Student: The target is the bacterial UPF0178 protein OW493_04785: MTDVQDPTTPSPAEPITTLWVDADACPRAARDILVRAAERTATPTWFVANHQVPLPRSVHVKALSVPAGADAADQLIVERARPGDMVITSDLPLALEAIEKGALVMTSRGETLDANNIRAKVQMRDFMESMRSSGEHTGGPSTYGQREQRDFGNALDRWLAKARRTRP

The starting minibinder is: NMSEKPKGYEFGDGSYRVSMKAEGDRLRVEFYDKVMIFDKNGEVVSSSASPYIVRRFQEFIRQIFQ

In silico complex, binder last:
């Protein structure tokens, strides 16, 4: 069933939570999960990238192209994200800025980042990078298979359900 | 209290396939296909990882948990 509601027109009494996706590092399967969830819940969702993001036609899901550059997508997301929005990224500098704006952060593997756990995540990342640079671990990216997709979908669904029930 | 690990503690990074989970008074670390178990003092109880990898995780664990 096609939902014809304009996702950018919130009701006057209830602001609509928005998903911001750092699409430059988003696995294709995670993109598909996000699109399905956004359509199922009528959640405005923006995919921000320096390349064309293939998306189905939807009133809820939009792409924003930015110029090539290390920070262009990050800057747009930080500029636009509002308290209570969710940012989908694994980039820790972006995650830190989004948290400072009052947004929540979830990685494409379903890990939620907030002010309480971001320091430990940075410490773990720094540790893992030091192991990779020393050559002790062959550092190909881990697979993004069915387990990872299920974990992400479940985490995303939990957040979306809570956002609909507990609006201020 | 960072020096205490509550039951069910879990911390990870999916991009590096690493997780740490409290199991009683022990810490179970999964790193890709390797498993390491550390006791409350940070000493290794069992490991399928190389001695170098065990030492690196041991140092990290002692740094963040004392």
């Amino acid at each position: 069933m096609t939902d014809v509601q304009d996702p950018t027109t919130p009701s006057p009494a209830e602001p609509i939570t928005t998903l911001w996706v750092d699409a430059d590092a988003c696995p294709r399967a995670a993109r598909d999960i996000l699109v399905r969830a956004a359509e199922r819940t009528a959640t405005p969702t923006w995919f921000v990238a320096n390349h064309q993001v293939p998306l189905p036609r939807s009133v809820h899901v939009k792409a924003l192209s930015v110029p090539a550059g290390a920070d262009a997508a990050d800057q747009l997301i930080v500029e636009r994200a509002r308290p209570g929005d969710m940012v989908i990224t694994s980039d820790l500098p972006l995650a830190l800025e989004a948290i400072e704006k009052g947004a929540l952060v979830m990685t494409s593997r379903g890990e939620t980042l907030d002010a309480n756990n971001i320091r430990a995540k940075v410490q773990m990342r720094d540790f893992m990078e030091s192991m990779r640079s020393s050559g002790e671990h062959t550092g190909g990216p881990s697979t993004y298979g069915q387990r990872e997709q299920r974990d992400f979908g479940n985490a995303l669904d939990r957040w979306l359900a809570k956002a609909r029930r507990t609006r201020p | 209290n960072m020096s205490e690990k509550p039951k069910g503690y879990e911390f990870g990074d999916g991009s590096y396939r690493v997780s740490m989970k409290a199991e009683g008074d022990r810490l179970r670390v999964e790193f890709y296909d390797k498993v390491m178990i550390f006791d409350k003092n940070g000493e290794v109880v069992s490991s399928s990882a190389s001695p170098y990898i065990v030492r690196r995780f041991q140092e990290f664990i002692r740094q963040i948990f004392q």

All structures and effects here are computed predictions, and real binding may differ.

What does D13->R + R56->I do to the binder?

Tutor: It is predicted to impair binding severely. Binder D13 has a salt bridge with target K121, while binder R56 lies against target F127 and M131 and hydrogen-bonds to S130. The mutant cannot be placed reliably. Reversing the charge beside a lysine and losing arginine's reach could both contribute.

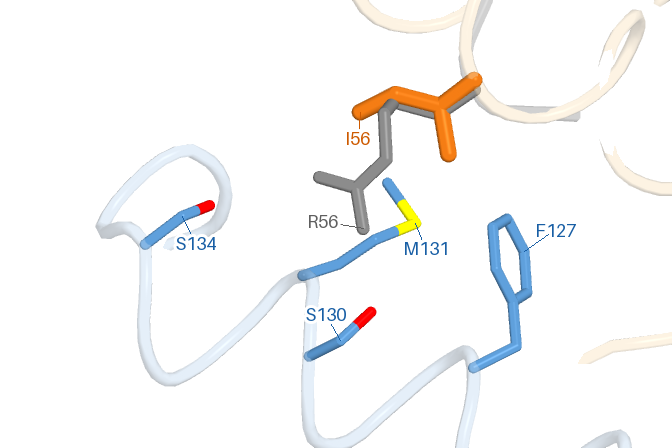
R56->I overlaid on the earlier pose, with the old side chain gray, the new one orange, and target F127, S130 and M131 blue. These views use one predicted model apiece and draw its polar contacts as dashes; only those that persist from model to model count as bonds in the text.

Student: What about F31->L + F57->M?

Tutor: Computed binding goes down. Binder F31 contacts target M128, M131 and H137, and binder F57 meets target F127. The new contacts are uncertain, but both replacements remain hydrophobic, which suggests that size or ring shape matters too.

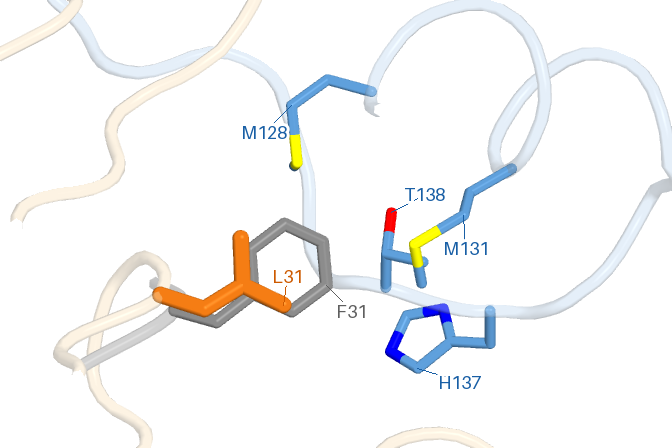
F31->L beside target M128, M131 and H137.

Student: And R17->G + F60->L?

Tutor: This pair is predicted to impair binding, and its pose is unresolved. Glycine cannot keep the salt bridge from binder R17 to target E148, and leucine probably covers less of target Q123, M124 and F127 than binder F60 does.

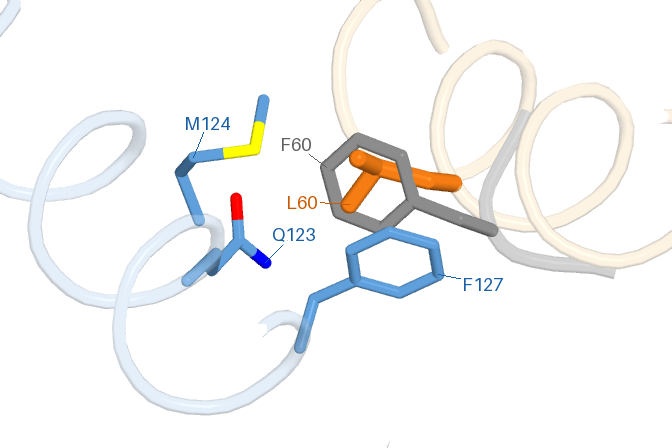
F60->L with target Q123, M124 and F127.

Student: How does F57->V + F60->I fare?

Tutor: Computed binding goes down sharply. Both rings project from the binder's second helix onto target F127. No dependable pose emerges, but valine and isoleucine are smaller and branch close to the backbone, so they may cost both contact area and helix stability.

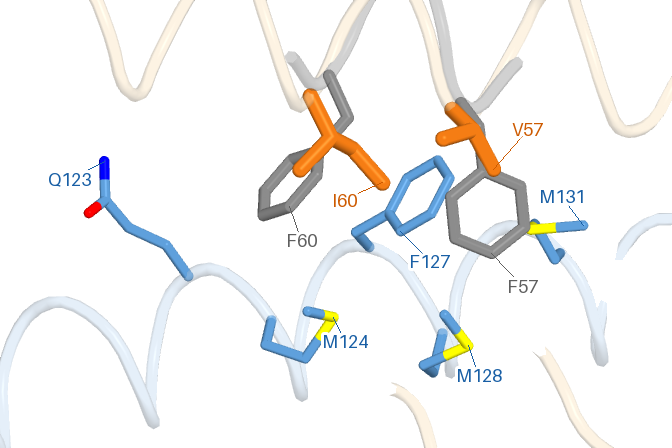
F57->V + F60->I overlaid on the earlier pose, near target M124, F127 and M128.

Student: What happens with I53->V + R56->Q?

Tutor: Predicted binding falls. Binder I53 only grazes target M131 and E136, whereas binder R56 rests along the target helix. Glutamine may be too short to do the same, although the mutant's placement is uncertain and neither mutation is isolated.

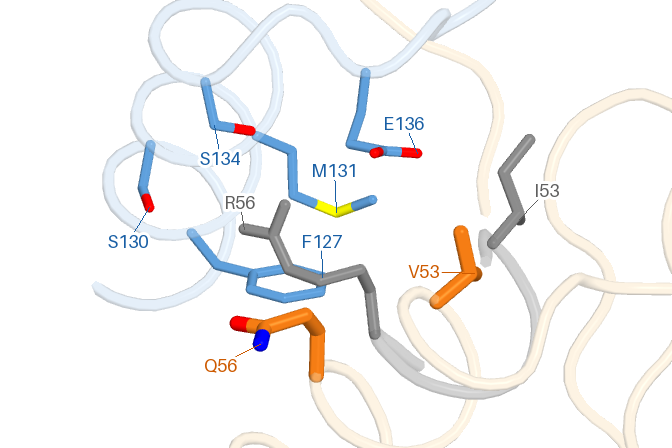
I53->V + R56->Q near target F127, S130, M131 and E136.

Student: And R17->K + F60->A?

Tutor: Binding is expected to weaken, with no trustworthy pose. Lysine preserves the positive charge, while alanine removes the ring covering target Q123, M124 and F127, chemically the more drastic change.

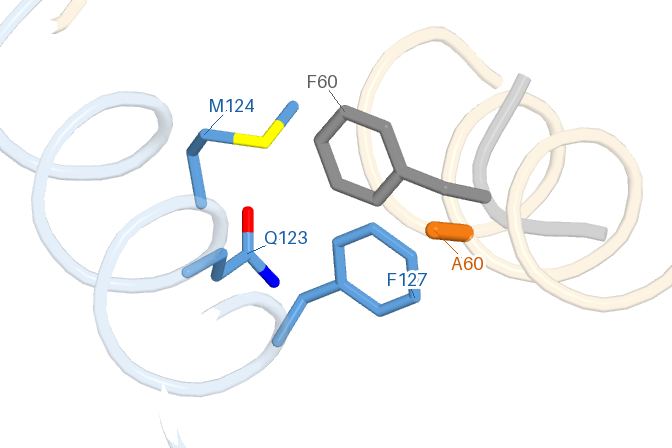
F60->A facing target Q123, M124 and F127.

Student: What does R17->G + Y52->S do?

Tutor: Computed binding stays about level, so the start remains the best design so far. Binder S52 hydrogen-bonds to target E136, where tyrosine made a packing contact, and binder Y9 reaches target A120. These gains may offset losing the salt bridge to target E148 and hydrogen bonds around the binder's first strand and loop.

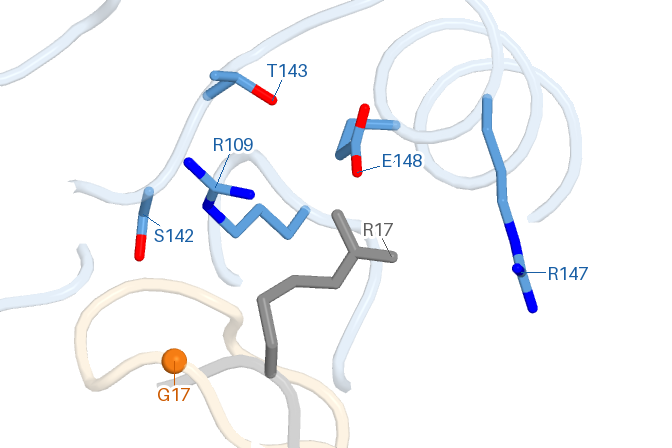
R17->G near target S142, R147 and E148.

Student: How about S15->E + V54->T?

Tutor: This mutant is predicted to improve binding and becomes the best design so far. In the binder loop, S15 only brushes target R109, but the longer, negative E15 forms a salt bridge with it. That is a plausible cause, as binder position 54 has no lasting target contact before or after. Both mutations carry forward.

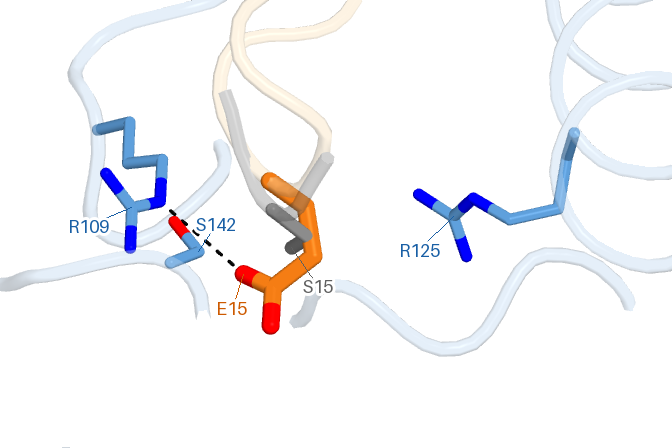
S15->E with target R109, R125 and S142.

Student: What does Y16->R + F31->L do on that background?

Tutor: Computed binding goes down, and the binder shifts. Its Y16 lies against target R125, M128, E129 and R132, hydrogen-bonding to E129; arginine instead ends up near target R147, a likely repulsion. Binder L31 keeps target T138 but loses M128 and M131, and binder D13 loses its bridge to target K121.

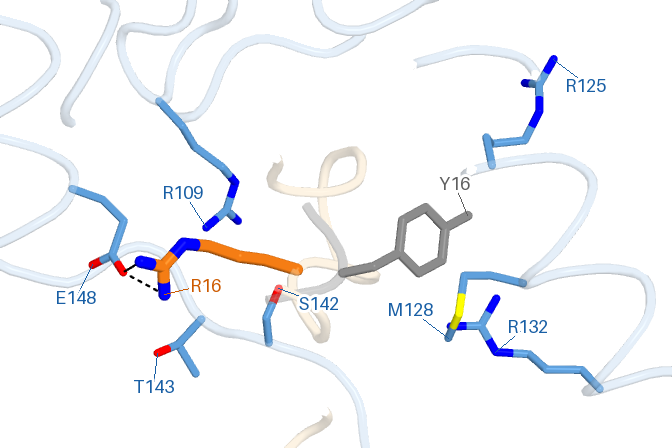
Y16->R among target R125, M128 and R132.

Student: And E15->R + F57->I?

Tutor: A large drop in binding is predicted. A positive residue replaces the partner of target R109, and the ring against target F127 and M131 disappears. Repulsion and poorer packing are reasonable guesses, since the new arrangement is unclear.

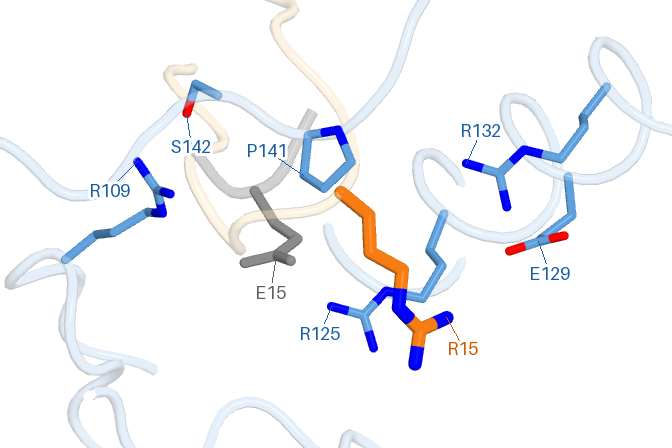
E15->R near target R109, R125 and S142.

Student: What comes of F11->D + G14->P?

Tutor: Predicted binding hardly changes, and neither mutation is kept. Binder D11 gives up the ring's contacts with target A120, K121 and M124, and proline loses the backbone hydrogen bond to target E111. Binder Y9 may compensate by settling against target A120 and hydrogen-bonding to Q123.

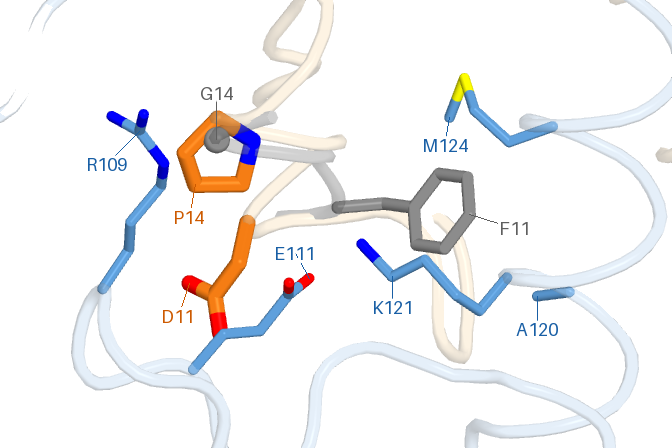
F11->D + G14->P with target E111, A120, K121 and M124.

Student: What about Y16->D + F60->L?

Tutor: It is predicted to impair binding greatly, leaving no credible pose. Aspartate probably cannot span the target surface from R125 to R132 as tyrosine does, and leucine again takes away the ring over target M124 and F127.

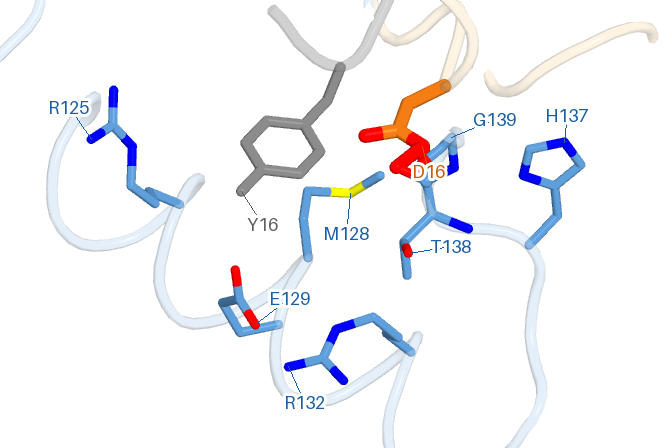
Y16->D beside target R125, M128, E129 and R132.

Student: And M20->Q alone?

Tutor: Computed binding goes down. M20, on the binder's second strand, touches target M124. Glutamine's contacts are uncertain, but it is similar in length and polar, so this spot seems to need a nonpolar side chain.

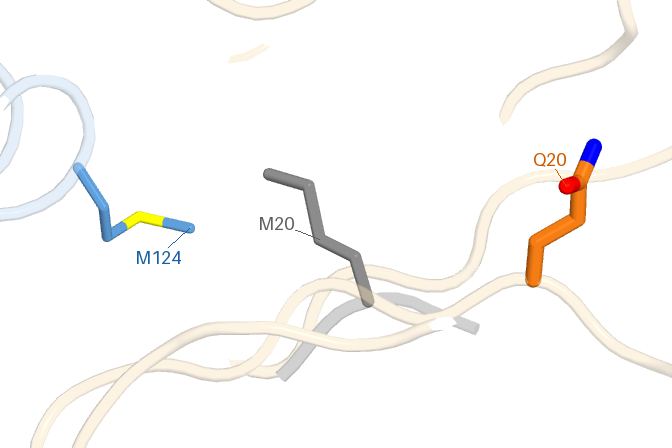
M20->Q overlaid on the earlier pose, beside target M124.

Student: How does R17->N + F57->L turn out?

Tutor: Weaker binding is predicted, without a reliable placement. In the best design so far, binder R17 merely skims target S142, while binder F57 presses on target F127 and M131. Losing the ring is therefore the likelier cause.

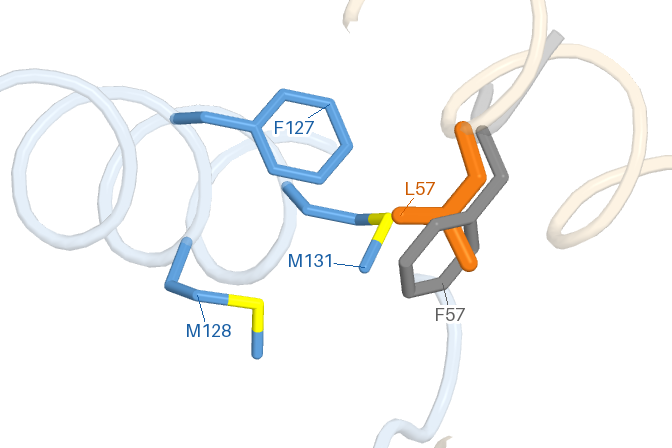
F57->L against target F127, M128 and M131.

Student: What does G14->K + Y52->S do?

Tutor: Computed binding goes up, and both mutations are kept. Binder K14 retains the backbone hydrogen bond to target E111, while its long side chain runs along target R109 and E111 to form a salt bridge with D151. Binder S52 hydrogen-bonds to target E136 in place of tyrosine's bond to S134, and binder R56 gains polar contacts with both. Either site could contribute.

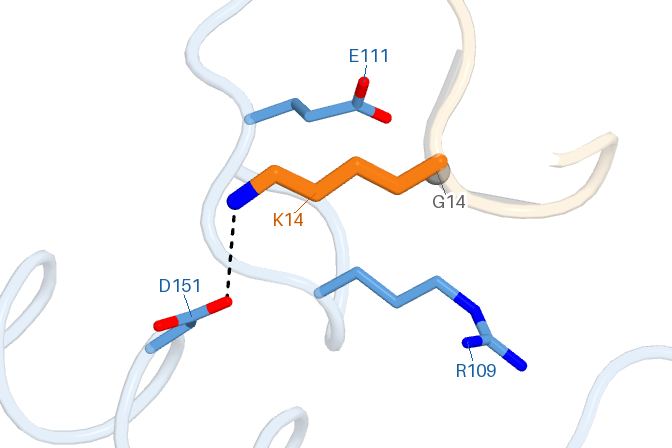
G14->K with target R109, E111 and D151.

Student: And F11->I + G12->D?

Tutor: The pair is predicted to impair binding. Binder I11 still covers target A120 and M124, and adds K121. Binder D12, however, loses glycine's backbone hydrogen bond to target K121 and brings a negative charge close to target E111, which may be the cost. The salt bridge from binder R56 to target E136 also goes.

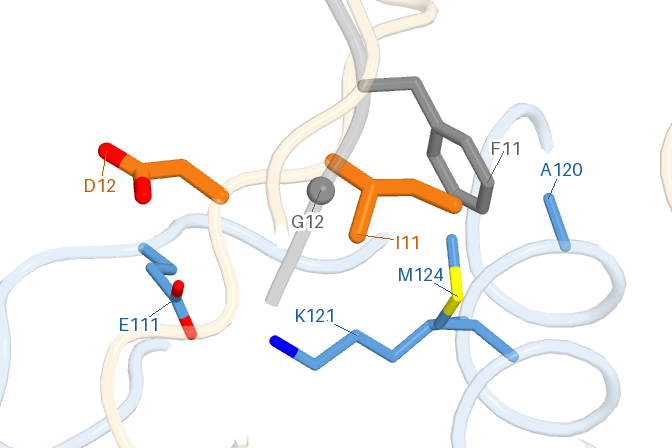
F11->I + G12->D near target E111, A120, K121 and M124.

Student: What about G12->E?

Tutor: Predicted binding improves, making this the best design so far. Binder E12 also loses the hydrogen bond to target K121, but scarcely meets target E111; perhaps its extra length lets the charge point away. The benefit may be indirect: despite some losses elsewhere, binder D13 now touches target M124, binder K14 makes a backbone hydrogen bond to target S142, and binder E15 pairs with target K121.

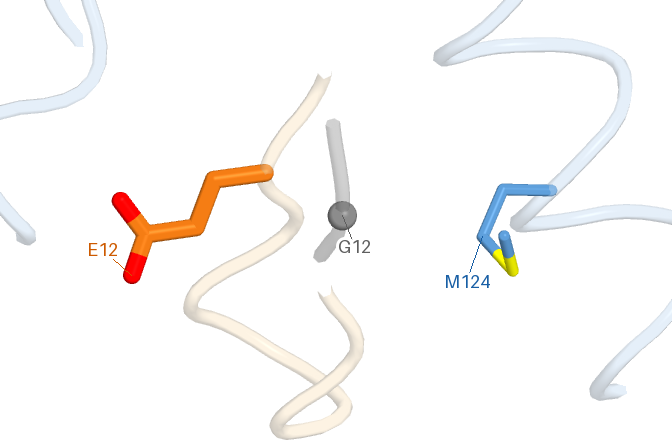
G12->E with target M124.

Student: And P6->M + F31->W?

Tutor: Computed binding goes up, and both mutations stay. Binder position 6 has no stable target contact either way. On the binder's third strand, W31 meets target M128 and M131 just as phenylalanine does. A broader ring may cover them better, but the contacts alone do not explain the gain.

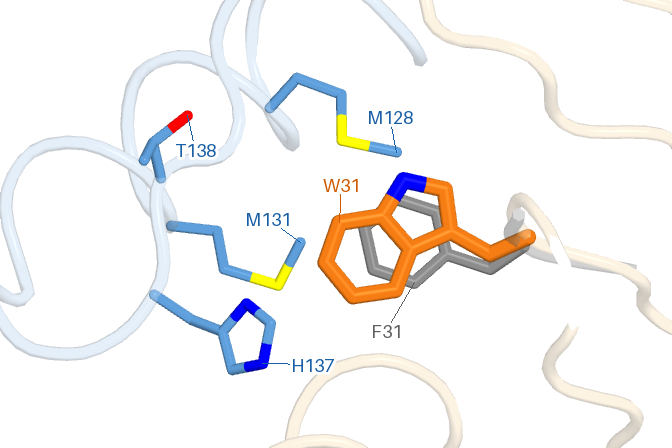
F31->W beside target M128, M131, H137 and T138.

Student: Which design is best overall?

Tutor: The one carrying P6->M + G12->E + G14->K + S15->E + F31->W + Y52->S + V54->T is predicted to bind far better than the start, with a confidently modelled interface. Its sequence is: NMSEKMKGYEFEDKEYRVSMKAEGDRLRVEWYDKVMIFDKNGEVVSSSASPSITRRFQEFIRQIFQ

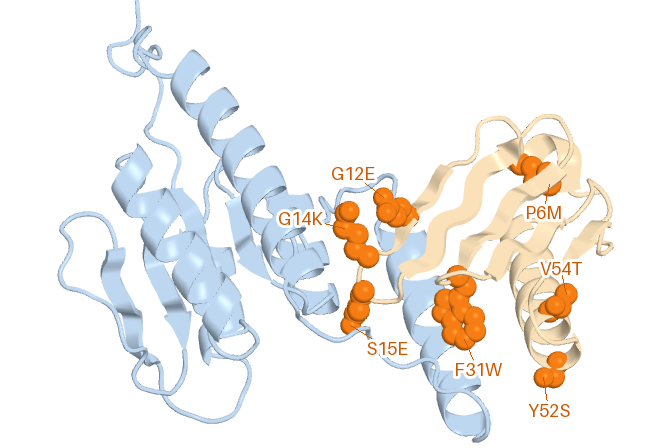
The final complex, with the target pale blue, the binder pale orange, and side chains that differ from the start as orange spheres.

Student: So what does this target want from a binder?

Tutor: The predictions favor broad nonpolar cover for the target helix at M124, F127, M128 and M131. On the binder, that means aromatic rings at 16, 31, 57 and 60, methionine at 20 and a long arginine at 56. Beside this core they favor matched charges: binder D13 and E15 near target K121 and R109, and binder K14 reaching target D151, with glutamate at binder position 12.

They disfavor shrinking those rings, making binder position 20 polar, putting arginine at 13 or 15, and placing aspartate at 12. Most of these mutations come in pairs, so the evidence for individual positions is firmest for M20->Q and G12->E.